Substitutions in a minibinder against a bacterial DUF4145 domain-containing protein

The surface this binder covers has two parts: strands and loops near the target's N terminus, and a helical face from later in the chain, with an acidic stretch near the C terminus. The target is a bacterial DUF4145 domain-containing protein, and the binder is an 88-residue minibinder. All structures and changes in binding here come from computation, not measurement.

Target sequence: MRWYCDTCGQSIRHSRDGWVEWLIRTEGSSRLGRGFRLVHHQPASPRPQGCQYDGDQEYRRDRSIVCDVALDDFLGHDGLTYLLEVLSRGELPQEHVVEMIKRLHTPGYERARFHVQAAAAEGIIEPNMAPGFYSQGDIARVLDWADDEDRKP

Starting binder: MLREFLKKIDLENPSDQDIRALVDFAREHGFRQMRLGIRKIKDRDELRDRLIRLGKLKNAKVFQDDDGDAYLIIEYSDEQFATRVRRR

Each variant is made from and compared with the template, meaning the best design so far.

In the Q33F variant, the binder's predicted hold on the target is far weaker. Gln33, on the binder's first strand, rests against target Phe114 and hydrogen bonds through its backbone to target Gln117. Phenylalanine might seem a natural partner for Phe114, but the variant cannot be placed reliably on the target. The rigid ring may not fit where the flexible glutamine does. The starting design remains the template.

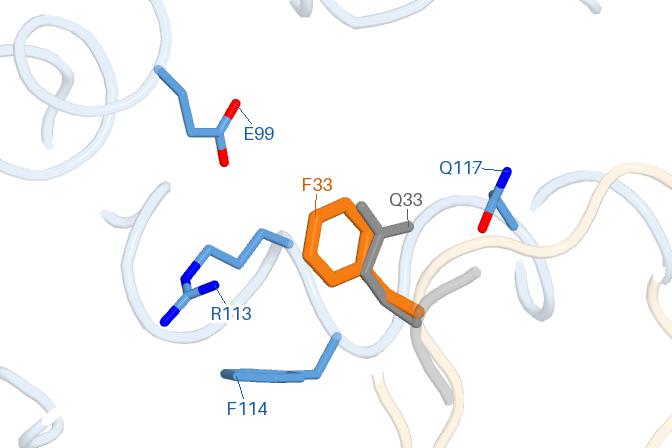
Q33F, with the old side chain in gray, the new one in orange, and target Glu99, Arg113, Phe114 and Gln117 in blue. These views use one predicted model apiece and draw its polar contacts as dashes; the text follows the consensus of the predictions, so the two can differ.

For D69R, the predicted change in binding is an increase. Asp69, on the binder's third strand, puts a negative charge beside target Asp150. Arginine lies against that same aspartate and forms a salt bridge with it, so the gain probably comes from turning repulsion into attraction. Binder Arg3 also picks up contact with target Lys152, and binder Tyr71 with target His115. This variant becomes the template.

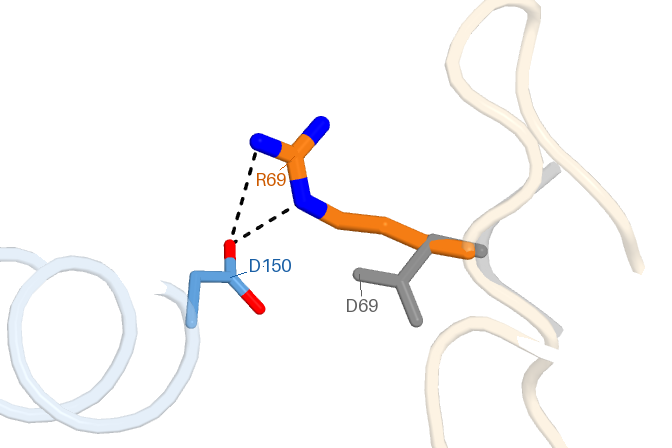
D69R beside target Asp150.

The F63L variant is predicted to associate with the target far less readily than the template. Phe63, on the binder's second strand, spans both parts of the site by touching target Tyr4, Gly9 and Phe114. Leucine still reaches Gly9 and Phe114 but loses Tyr4, and a salt bridge from binder Asp66 to target Arg2 goes too. Being hydrophobic is apparently not enough without the ring's reach and flat face, so Phe63 stays.

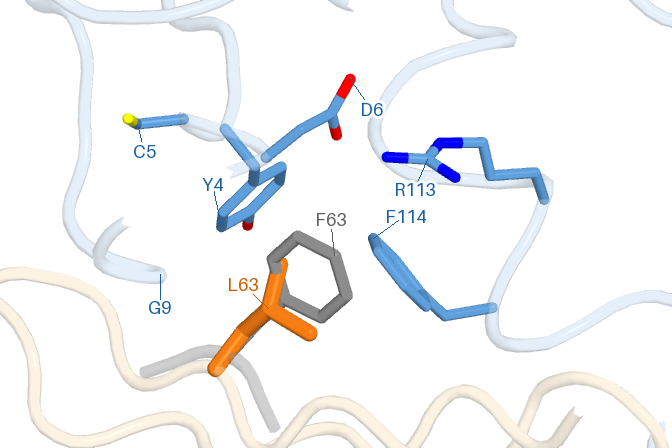
F63L among target residues including Tyr4, Gly9 and Phe114.

With Y71L, the binder's modelled grip on the target is far weaker. Tyr71, on the binder's third strand, sits against target Tyr4, Phe114 and His115, all of which have aromatic rings. With leucine, no dependable bound arrangement emerges. A shorter, nonplanar side chain probably cannot cover that cluster, and the substitution is dropped.

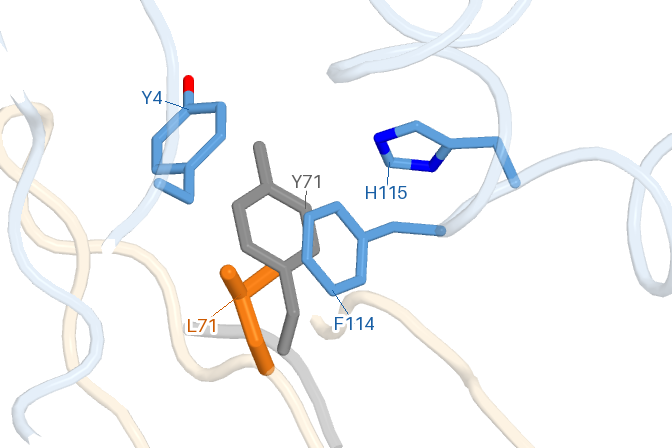
Y71L with target Tyr4, Phe114 and His115.

The computed effect of Y71I on binding is a large decrease. Isoleucine puts a different aliphatic shape in place of the tyrosine that meets those target rings, and again the binder's placement is uncertain. Taken with leucine, this suggests that the position needs tyrosine's size or aromatic character, though neither variant tests its hydroxyl separately. The template keeps Tyr71.

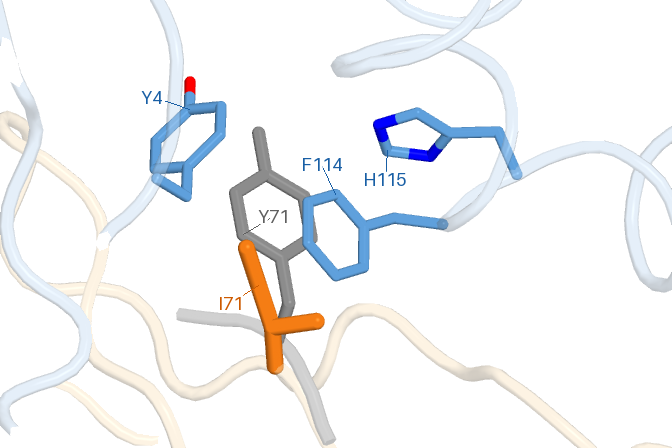
Y71I with target Tyr4, Phe114 and His115.

The F63W variant is expected to bind far less readily than the template. Tryptophan keeps an aromatic ring where binder Phe63 meets target Tyr4, Gly9 and Phe114, yet it gives no trustworthy complex. Since the smaller leucine also fares poorly, the likely reading is a space closely fitted to phenylalanine, which is retained.

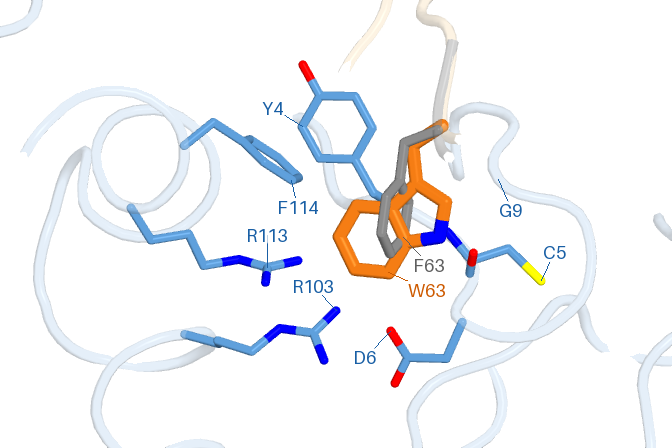
F63W among target residues including Tyr4, Gly9, Arg113 and Phe114.

In the L2N variant, the predicted hold on the target is far weaker. Leu2, in the binder's first helix, only grazes target Ala118, and with asparagine the binder has no well-defined position on the target. So marginal a contact does not explain so large a loss. Asparagine is polar and a poor helix former, so it may disturb the binder's own structure. Leu2 stays.

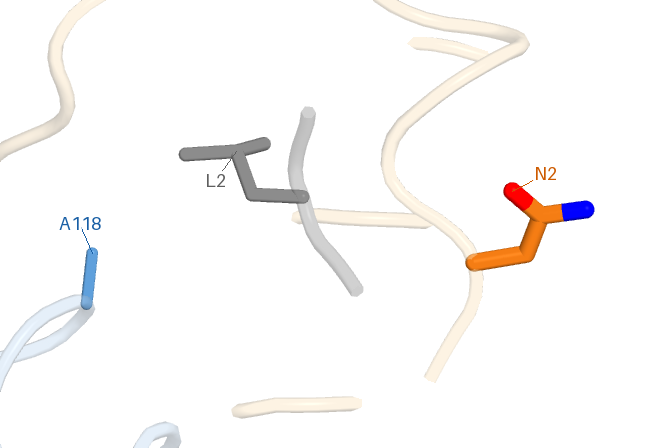
L2N near target Ala118, with the variant laid onto the template's pose.

For F31G, the predicted change in binding is a large decrease. Phe31, in the loop before the binder's first strand, lies against target Gln117 and Ala118, whereas glycine makes no lasting contact. Binder Gln33 also loses its packing with target Phe114, and binder Arg3 loses its packing with target Lys152 and its hydrogen bond to the backbone of target Pro153. Removing the ring and loosening the loop plausibly unsettles this whole side of the interface, and the template is unchanged.

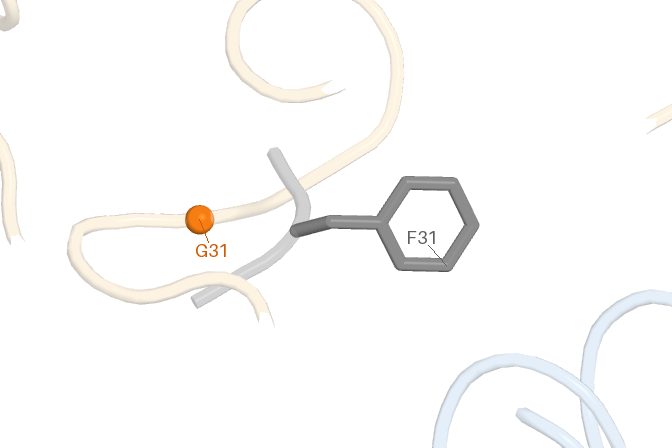
F31G, with the template binder laid onto the new pose and no target residue near enough to draw.

Q33F, now on the template carrying Arg69, is again predicted to associate far less readily. Binder Gln33 contacts target Phe114 and Gln117 as before, and phenylalanine again leaves the binding mode unresolved. The better charge pairing elsewhere does not seem to make room for a ring here, so Gln33 is kept.

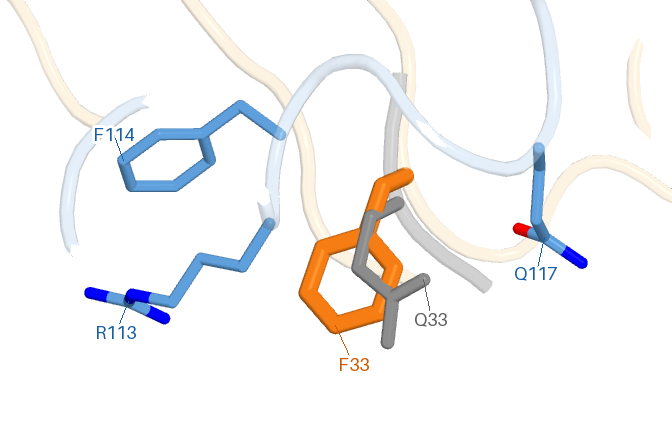
Q33F with target Arg113, Phe114 and Gln117.

With R3W, the binder's computed hold is far weaker. Arg3, in the binder's first helix, forms a salt bridge with target Glu149, leans on target Lys152, and hydrogen bonds to the target backbone at Glu149, Lys152 and Pro153. The tryptophan variant cannot be positioned with confidence. It lacks arginine's charge and most of its hydrogen bond donors, which probably matter at this end of the target. Arg3 stays.

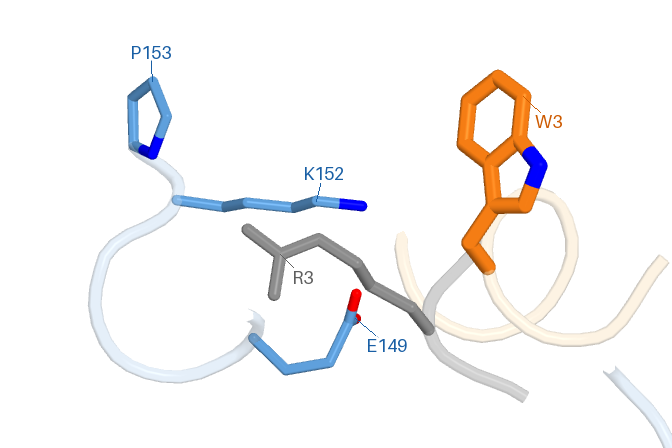
R3W near target Glu149, Lys152 and Pro153, with the variant laid onto the template's pose.

The predicted effect of I73Q on binding is a large increase. Ile73, on the binder's third strand, touches target Phe114, and glutamine trades that contact for a hydrogen bond to target Arg113. Binder Gln33 now also hydrogen bonds to Arg113 and lies against it, while binder Lys61 meets target Asp6. The position looks hydrophobic from its old contact, but a polar amide seems to suit it better by helping to engage the nearby arginine. This variant becomes the template.

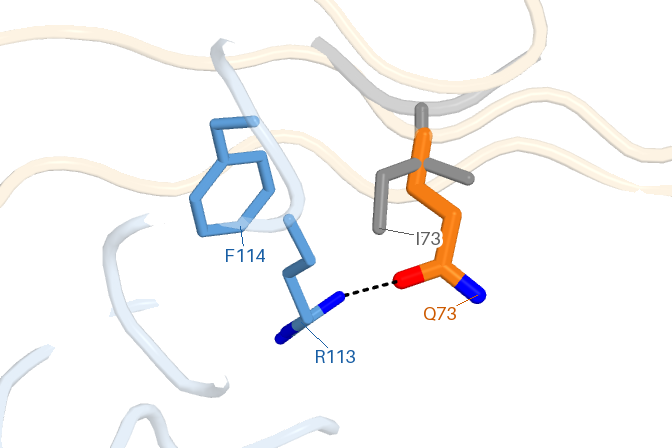
I73Q with target Arg113 and Phe114.

The R32T variant is predicted to associate more readily than the template. Arg32, in the loop leading into the binder's first strand, bonds to target Gln117 only through its backbone. Threonine keeps that bond and adds a side-chain hydrogen bond to the same residue, its hydroxyl being held close to the main chain. This apparently outweighs the loss of hydrogen bonds from binder Arg3 to the target Pro153 backbone and from the binder Gly30 backbone to Gln117. Thr32 joins Arg69 and Gln73 in the template.

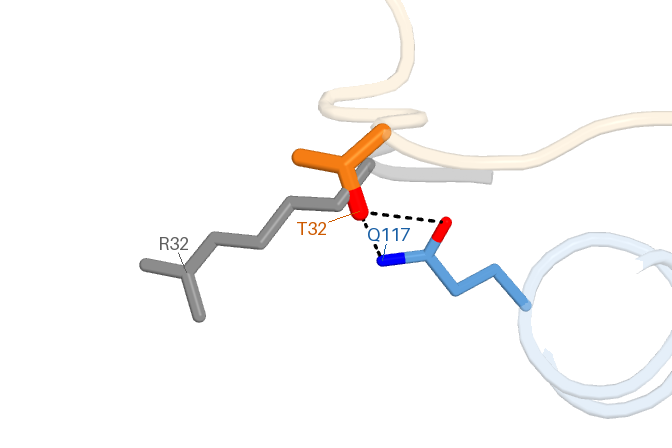
R32T beside target Gln117.

In the R48H variant, the modelled hold on the target is weaker. Arg48, in the binder's third helix, just brushes target Thr7, and histidine has no persistent contact. Binder Arg44 also loses its hydrogen bond to target Gln10. These small changes do not clearly account for the decline. The template keeps Arg48.

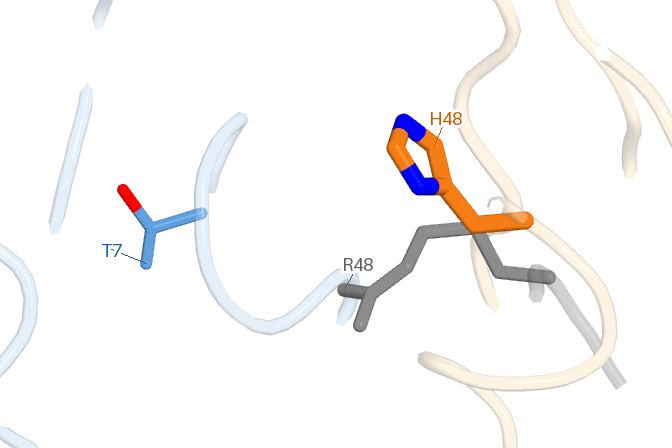
R48H near target Thr7.

For M1H, the predicted change in binding is essentially none. Met1, at the binder's N terminus, hydrogen bonds through its backbone to target Glu122, and histidine bonds to that glutamate through its side chain instead. It looks like an even exchange, and the substitution is not carried forward.

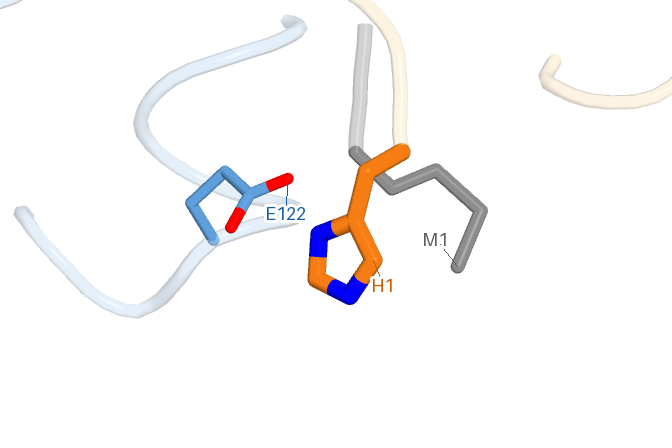
M1H beside target Glu122.

The R44A variant is expected to associate about as readily as the template. Arg44, in the binder's third helix, hydrogen bonds to the backbone of target Cys8 and both bonds to and lies along target Gln10. Alanine gives all of this up at little apparent cost. Perhaps those bonds barely repay the price of ordering a long side chain and removing its water. With no gain either, the template keeps Arg44.

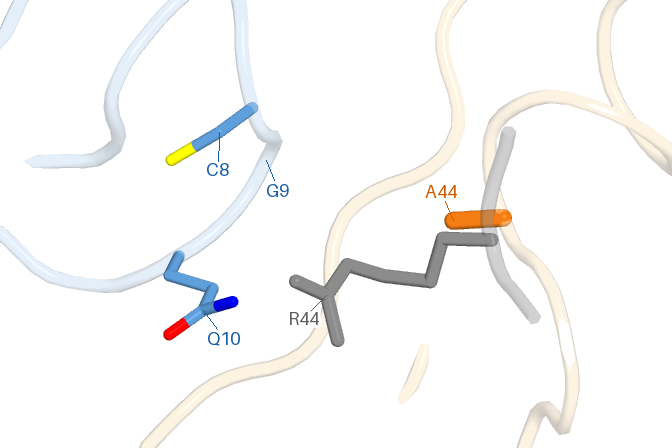
R44A near target Cys8, Gly9 and Gln10.

The best design overall is D69R+I73Q+R32T, which is predicted to bind far better than the start and has a confidently modelled interface.

Final binder: MLREFLKKIDLENPSDQDIRALVDFAREHGFTQMRLGIRKIKDRDELRDRLIRLGKLKNAKVFQDDDGRAYLQIEYSDEQFATRVRRR

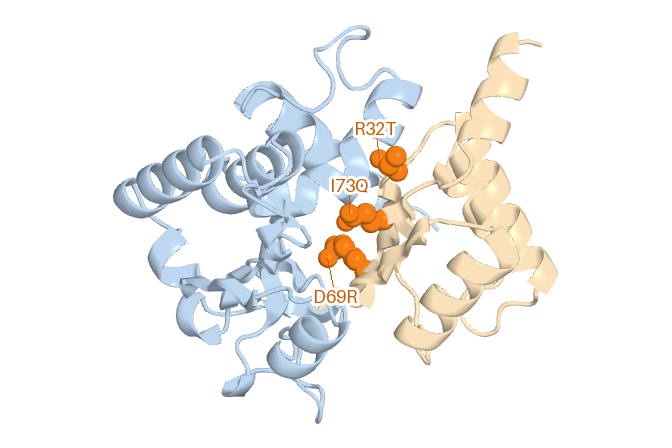
The whole final complex, with the target in pale blue, the binder in pale orange, and the side chains from D69R+I73Q+R32T as orange spheres.

What the predictions favor against this target is a closely fitted aromatic center. That means phenylalanine at binder position 63 and tyrosine at 71 against target Tyr4 and Phe114, with another phenylalanine at 31 over target Gln117 and Ala118. Around it they favor matched polar side chains: glutamines at 33 and 73 for target Arg113, and threonine at 32 for target Gln117. Target Glu149 and Asp150 call for positive charge, supplied by binder Arg3 and Arg69 along with Arg35, which no variant tests.

The predictions argue against leucine or isoleucine in place of the central rings, glycine at 31, a larger ring at 63, bulky aromatics at 3 or 33, and an acid facing target Asp150. Binder Leu2 and Arg48 are worth keeping despite their slight contacts, while position 1 tolerates histidine and position 44 tolerates alanine.